# Mutating a nanobody against a phage protein

The target is a phage protein, or possibly one domain of it: MKKDKIVLFIDGKEETFERDLAKNPLNLTDYTNAGYLTYASANFNKKEEIKPKDVDNIMEANIKFIVAYFQNQFTYDQCKNGLNPAFMNVLLPKLLEKAQGVVGGEEFPKK

The starting nanobody, numbered sequentially along its chain: QVQLQESGGGLVQAGGSLRLSCAASGSISNRIAEGWYRQAPGKQRELLASILSSGVISYADSVKDRFTISRDNAKNTVYLQINSLKPEDTAVYYCNSIRWANPDTIKRYWGQGTQVTVSS

Co-folded model of the target and the binder:
Amino acid sequence: MKKDKIVLFIDGKEETFERDLAKNPLNLTDYTNAGYLTYASANFNKKEEIKPKDVDNIMEANIKFIVAYFQNQFTYDQCKNGLNPAFMNVLLPKLLEKAQGVVGGEEFPKK
Amino acid sequence: QVQLQESGGGLVQAGGSLRLSCAASGSISNRIAEGWYRQAPGKQRELLASILSSGVISYADSVKDRFTISRDNAKNTVYLQINSLKPEDTAVYYCNSIRWANPDTIKRYWGQGTQVTVSS
């Protein structure tokens, strides 16, 4: 389906946000943002010594990608404080795969 | 304290495939990132693939079309599927886990490695 969804816990209740890909198709900004996060993640693992600030920086990058992917419908702090960590492990990889696979994944027609 | 044990290496013909496994001891709650490296004789250790606790995956350009990292949190295990193997992929493959040792200390843990040998 062409809708991506995220659930955030905000002010004591669950709120659902969507990106309707039919109305807001994936674009080169999404591709670039996904590429940056993938690059930053690879560089993180290459560091000889990893400090707590490095962990903070990569978490910040994760959250910024999600907020941008959902087109600023919620703030950084709402995402950070409202996203279930278990869902981040499932959600973020799927969104990155879509953003990086635009040429190969959802091209229409198949050829 | 975390111990990593690689398995799944061996001798394989060019064009073949192997699935490497890295079983970890201990809890996954302090996990930051895991990855696969390789080192051929006389060469520097090379990062091939990584997966963050967030699930974000990255690959080295040299392997991105042939290698796939995955994990099974229930088994505390990380996998590397290595396809379309070439003689130049011959190396010792290491898994690596980055974890909080305590609230202000991060440690990198290495497995002992598993040999992959690709014959032409």
């Amino acid at each position: 389906m062409k809708k991506d969804k995220i659930v955030l816990f905000i002010d004591g209740k669950e709120e659902t946000f969507e990106r309707d890909l039919a109305k807001n198709p994936l674009n080169l900004t999404d591709y670039t943002n996904a590429g940056y996060l993938t690059y930053a993640s690879a560089n993180f693992n290459k560091k000889e010594e990893i400090k707590p600030k490095d962990v903070d920086n990569i978490m910040e990058a994760n959250i910024k990608f999600i907020v941008a992917y959902f087109q600023n419908q919620f703030t950084y702090d709402q995402c950070k404080n409202g996203l279930n960590p278990a869902f981040m492990n499932v959600l973020l990889p799927k969104l990155l795969e879509k953003a990086q696979g635009v040429v190969g994944g959802e091209e229409f027609p198949k050829k | 304290q975390v111990q990593l044990q690689e398995s799944g290496g061996g001798l394989v013909q060019a064009g073949g495939s192997l699935r490497l496994s890295c079983a970890a001891s201990g809890s996954i709650s302090n996990r930051i990132a895991e990855g696969w490296y390789r080192q051929a004789p006389g060469k520097q250790r090379e990062l091939l693939a990584s997966i963050l606790s967030s699930g974000v995956i990255s690959y080295a350009d040299s392997v991105k079309d042939r290698f796939t990292i995955s994990r099974d949190n229930a088994k505390n295990t990380v996998y590397l599927q290595i396809n379309s193997l070439k003689p130049e992929d011959t190396a010792v493959y290491y898994c690596n886990s980055i974890r909080w040792a305590n609230p202000d200390t991060i440690k990198r843990y290495w497995g002992q490695g598993t040999q992959v040998t690709v014959s032409s």

All structures and binding outcomes here are computed predictions, not laboratory measurements.

Variant 1. The mutation is I to V at position 32, in CDR1, where the isoleucine rests against the target's F44 and V55. The calculation is indifferent to it, and the starting design remains the baseline. Valine reaches the same residues, which suggests that the extra carbon of isoleucine adds little to this hydrophobic contact.

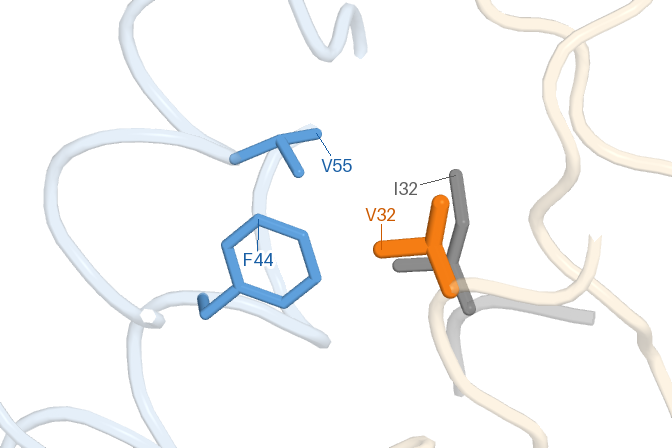
I to V at position 32 beside the target's F44 and V55, with the old side chain gray, the new one orange and target residues blue. Throughout, dashed lines are the polar contacts of just the one model drawn; the discussion ignores those that don't recur across predictions.

Variant 2. Two CDR2 mutations come together: S to D at position 50 and V to S at position 56. S50 lies against the target's N45, and V56 against its L37, L92 and L96. The pair is strongly disfavored by the calculation. No reliable bound arrangement emerges. Burying a charge and removing a hydrophobic contact could each be costly, but this variant cannot separate them.

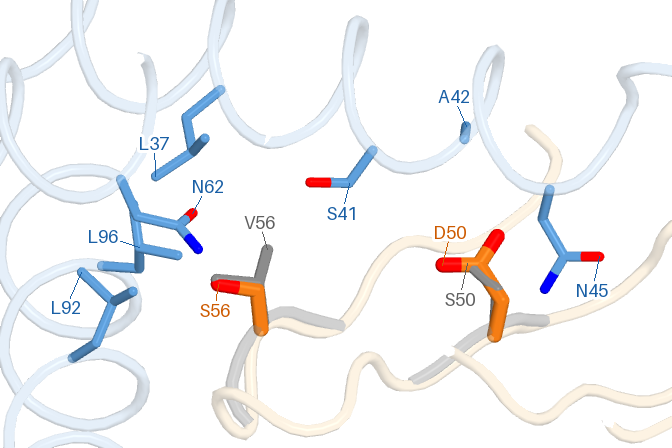
S to D at position 50 and V to S at position 56, laid onto the baseline's pose near the target's N45, L37, L92 and L96.

Variant 3. The mutation is S to T at position 54, a CDR2 residue touching the target's M88. The calculation favors it, and it becomes the baseline. Threonine keeps that contact, adds the target's M59 and N62, and hydrogen-bonds to N62. The binder's S53 backbone and R71 also gain hydrogen bonds to the target's N89. The added methyl group probably fills space between the methionines while the hydroxyl finds a polar partner.

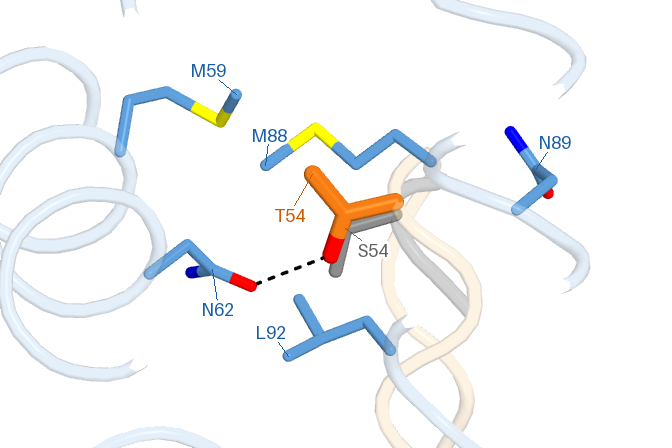
S to T at position 54, with the target's M59, N62, M88, N89 and L92.

Variant 4. Next is T to G at position 54, replacing the threonine that meets the target's M59, N62 and M88. This is heavily disfavored by the calculation. Glycine only grazes the surface, the hydrogen bond to N62 disappears, and the binder's A33, L47 and S58 lose contacts too. An unfilled site and a more flexible loop are plausible causes.

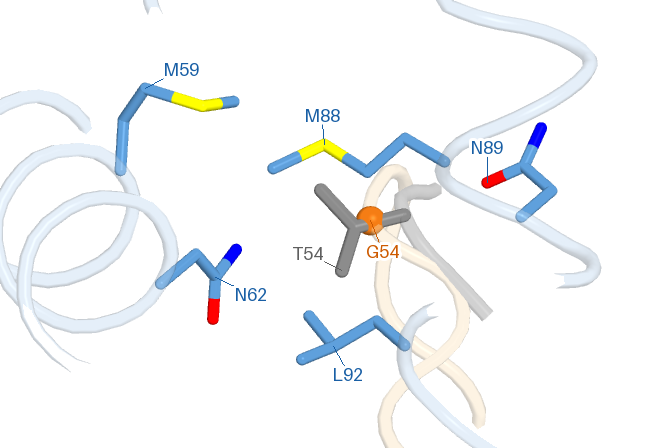
T to G at position 54, with the target's M59, N62 and M88.

Variant 5. In CDR3, I to S at position 98 replaces a side chain lying against the target's N45 and I50. The calculation disfavors it by a wide margin. Serine merely brushes I50, and the binder's framework residue Y37 loses a hydrogen bond to N45. Isoleucine likely supplies hydrophobic bulk that also steadies the neighboring polar contacts.

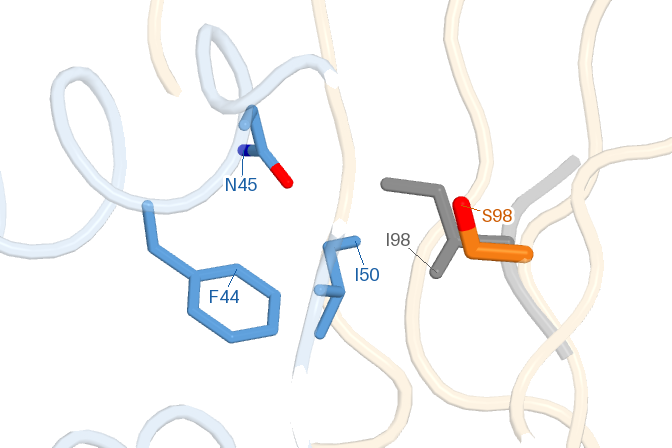
I to S at position 98, with the target's F44, N45 and I50.

Variant 6. This variant combines L to F at position 52 with G to F at position 55, both in CDR2. L52 contacts the target's S41, F44 and I58, while G55 just skims its N89 and P93. The combination is strongly disfavored. F52 keeps the leucine's partners and F55 leans on N89, but the binder's S53 loses its backbone hydrogen bond to N89. The rings may crowd the loop, though neither can be blamed individually.

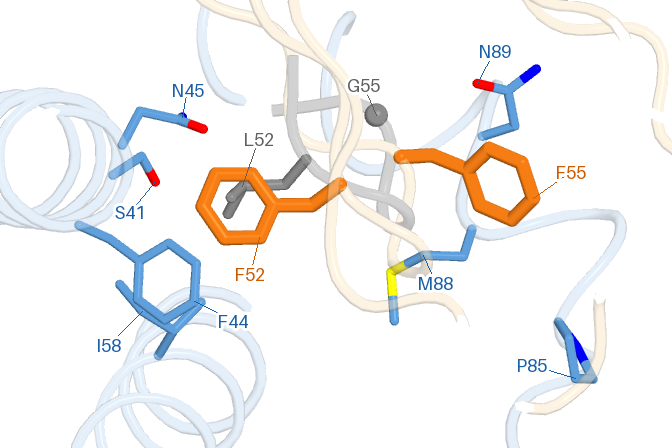
L to F at position 52 and G to F at position 55, with the target's S41, F44, I58 and N89.

Variant 7. The mutation is T to M at position 54, where threonine sits among the target's M59, N62 and M88. The calculation weighs heavily against it and cannot place the nanobody with any certainty. Methionine might seem a natural partner for other methionines, but it lacks the hydroxyl and is probably too long for the site.

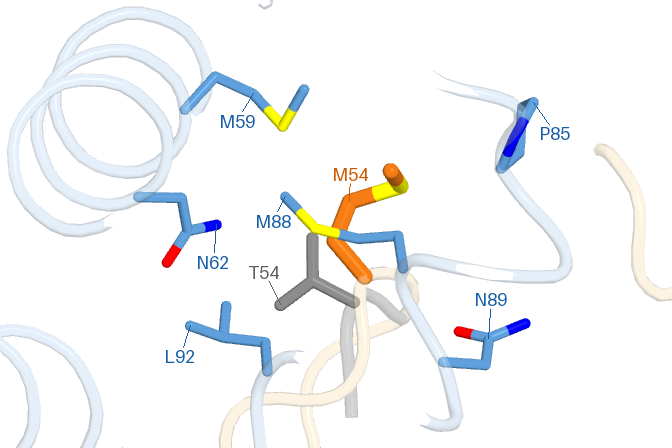
T to M at position 54, with the target's M59, N62, M88 and N89.

Variant 8. In CDR3, D to V at position 104 changes a residue that only brushes the target's P52. It is disfavored by the calculation. Valine makes the same faint contact, so the interface does not explain the result. A charged residue may simply suit this peripheral position better.

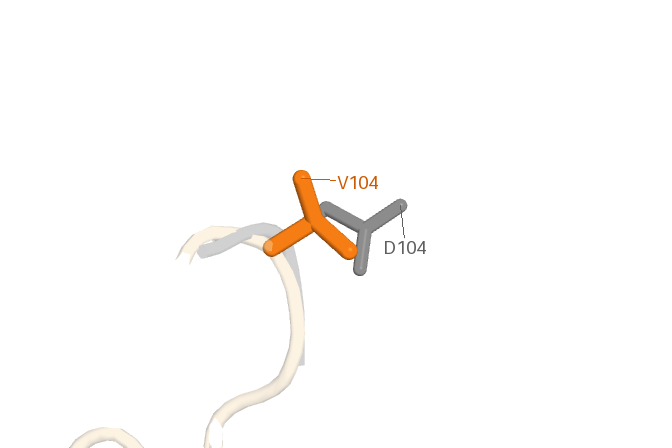
D to V at position 104, with no target residue close enough to be drawn.

Variant 9. The mutation is G to T at position 55, the glycine passing lightly over the target's N89 and P93. The calculation strongly disfavors it. Threonine presses against both and hydrogen-bonds to the N89 backbone, but the binder's S53 and R71 lose their hydrogen bonds to N89. A side chain here seems to disrupt more than it contributes.

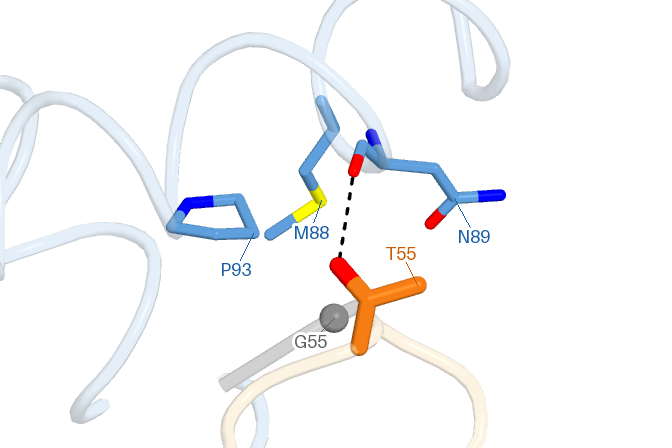
G to T at position 55, with the target's M88, N89 and P93.

Variant 10. Here V to S at position 56 is made alone, replacing the valine nestled against the target's L37, L92 and L96. It is sharply disfavored. Serine gains a hydrogen bond to the target's N62 but gives up the leucines, which apparently need a nonpolar partner. This mutation could account for the outcome of variant 2, leaving the effect of aspartate at position 50 unknown.

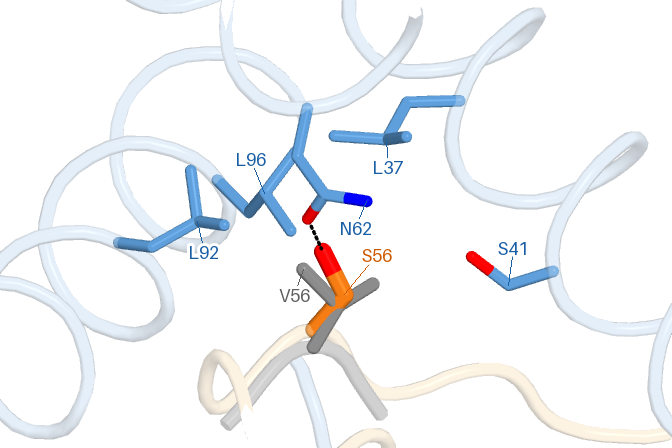
V to S at position 56, with the target's L37, N62, L92 and L96.

Variant 11. The mutation is W to L at position 100, in CDR3, where the tryptophan covers the target's P52 and V55. The calculation disfavors the exchange. Leucine holds no lasting contact with the target, presumably because it cannot span the distance that the large ring does.

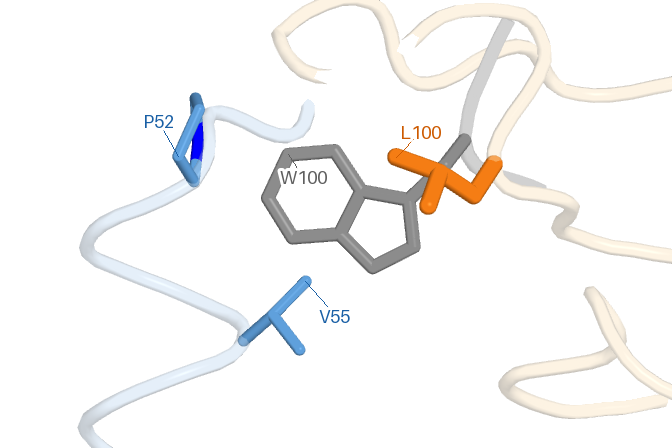
W to L at position 100, with the target's P52 and V55.

Variant 12. This variant makes G to V at position 55, again at the glycine skimming the target's N89 and P93. It is heavily disfavored by the calculation, and no dependable complex is predicted. Since polar threonine and nonpolar valine fare alike, the likely problem is a lack of room, or a backbone turn that glycine adopts most easily.

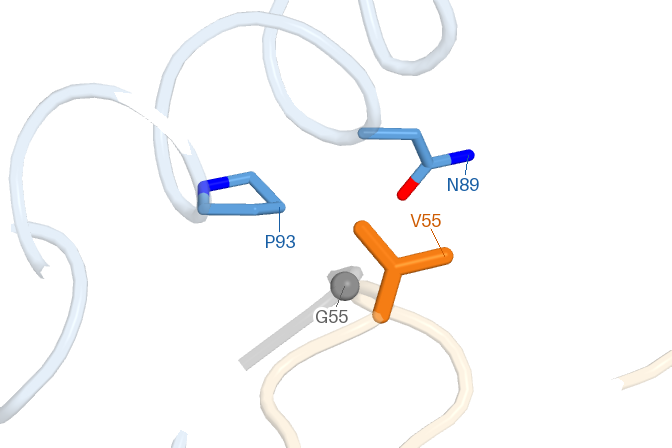
G to V at position 55, with the target's N89 and P93.

Variant 13. The mutation is R to K at position 108, in CDR3. The arginine hydrogen-bonds to the target's backbone at N45 and K47, and to the N45 side chain. Lysine is favored by the calculation and joins the baseline. It keeps the backbone bonds and lies against the target's I50, while the binder's N96 takes over bonding to the N45 side chain. The binder's I98 and I106 also reach the target's F44 and V55, respectively, although S50 and S58 lose contacts. The slimmer positive group may let CDR3 settle closer.

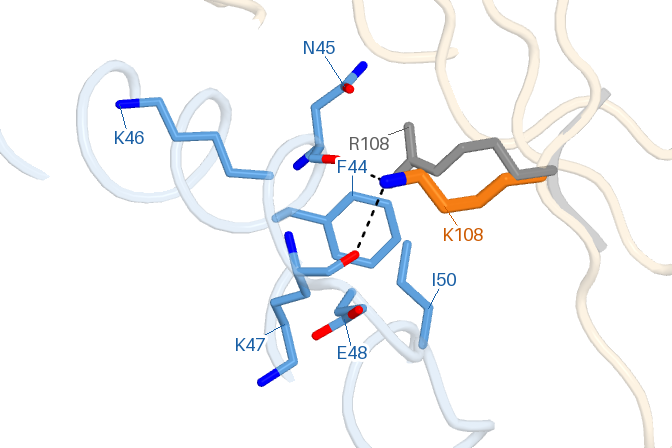
R to K at position 108, with the target's N45, K47 and I50.

Variant 14. Two mutations are paired: S to F at position 58, in CDR2, and W to K at position 100. S58 touches the target's T38, and W100 its P52 and V55. The calculation favors the pair, and both are carried forward. F58 spreads across the target's T38, Y39 and A42, whereas K100 has no persistent partner. The ring's broader contact may outweigh the loss of the tryptophan, but neither mutation is tested alone.

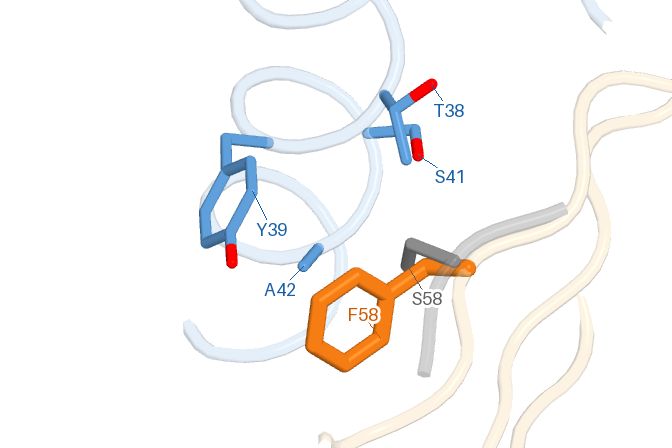
S to F at position 58, with the target's T38, Y39, S41 and A42.

Variant 15. The mutation is L to Q at position 52, where leucine now contacts the target's S41 and I58. This one is disfavored by the calculation. Glutamine hydrogen-bonds to the target's S41 and N62 but leaves I58, and the binder's T54 loses its packing against M59 and N62. The new bonds apparently do not repay the lost packing.

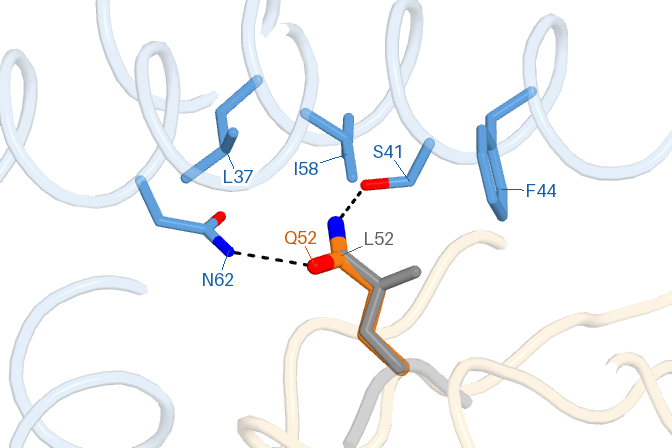
L to Q at position 52, with the target's S41, I58 and N62.

Variant 16. In CDR3, I to V at position 106 shortens a side chain touching the target's I50, K51, P52 and V55. The calculation shows no real preference, so the baseline keeps isoleucine. Valine loses K51 but retains the hydrophobic partners, which are probably the ones that matter.

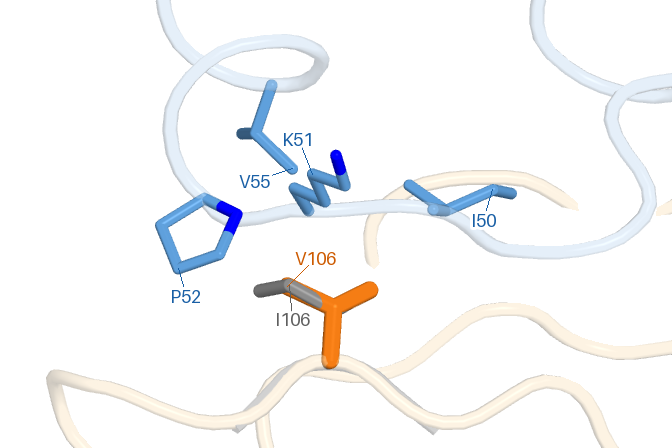
I to V at position 106, with the target's I50, K51, P52 and V55.

Variant 17. The mutation is F to N at position 58, replacing the ring lying across the target's T38, Y39 and A42. The calculation disfavors it. Asparagine reaches only A42, and the binder's Y37 loses its packing against the target's N45. This supports the idea that the ring contributes in variant 14 by covering this stretch of helix.

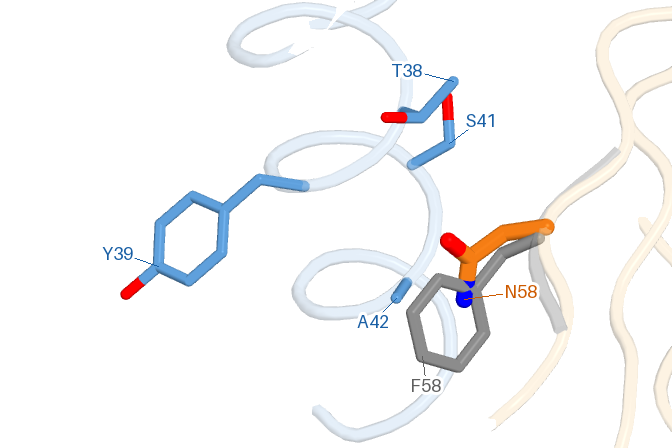
F to N at position 58, with the target's T38, Y39 and A42.

Variant 18. This variant joins T to E at position 54 with G to F at position 55. T54 sits among the target's M59, N62 and M88, and G55 skims its N89 and P93. Together they are strongly disfavored. E54 trades the threonine's partners for N89. F55 contacts the target's M88, N89, L92 and P93, but the binder's V56 loses the target's L37 and L96. The larger side chains probably displace the loop, though their separate effects are unknown.

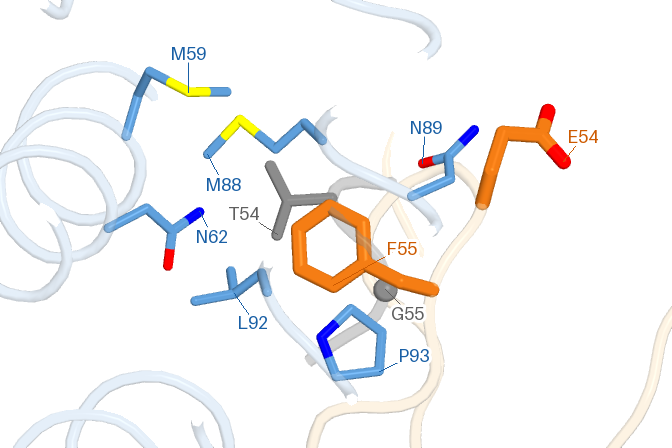
T to E at position 54 and G to F at position 55, with the target's M59, N62, M88, N89, L92 and P93.

The best design overall is variant 14, carrying S to T at position 54, S to F at position 58, W to K at position 100 and R to K at position 108. The calculation strongly favors it over the starting nanobody and models its interface with confidence.

Its sequence is: QVQLQESGGGLVQAGGSLRLSCAASGSISNRIAEGWYRQAPGKQRELLASILSTGVIFYADSVKDRFTISRDNAKNTVYLQINSLKPEDTAVYYCNSIRKANPDTIKKYWGQGTQVTVSS

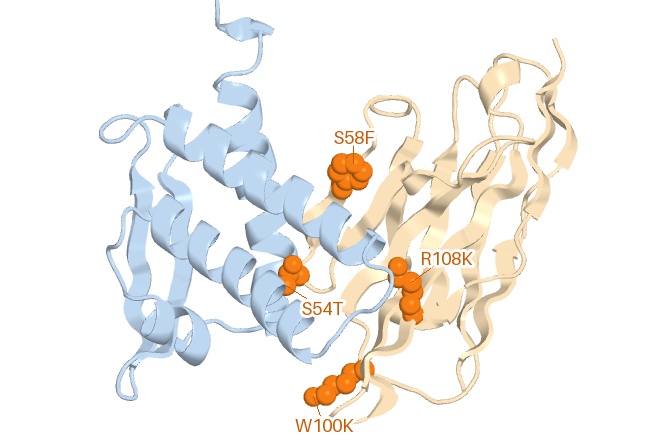
The whole final complex, with the target pale blue, the binder pale orange and side chains that differ from the start as orange spheres.

Against this largely helical site, the predictions favor a closely fitted CDR2. They prefer leucine at position 52 against the target's I58, a compact threonine at 54 between the target's methionines and bonded to N62, and glycine at 55. Position 56 needs a nonpolar side chain such as valine for the target's leucine cluster, and an aromatic ring at 58 suits the target's T38, Y39 and A42.

In CDR3, they favor hydrophobic bulk at position 98 and lysine at 108, which bonds to the target's backbone while the binder's Y37 and N96 engage the target's N45. Isoleucine and valine serve about equally at positions 32 and 106. Aspartate is preferred to valine at 104, and tryptophan to leucine at 100, although lysine there is accepted alongside F58.

The predictions argue against adding a side chain at position 55, removing or greatly lengthening the one at 54, and trading hydrophobic packing at 52, 56, 58 or 98 for polar groups, even when a new hydrogen bond forms.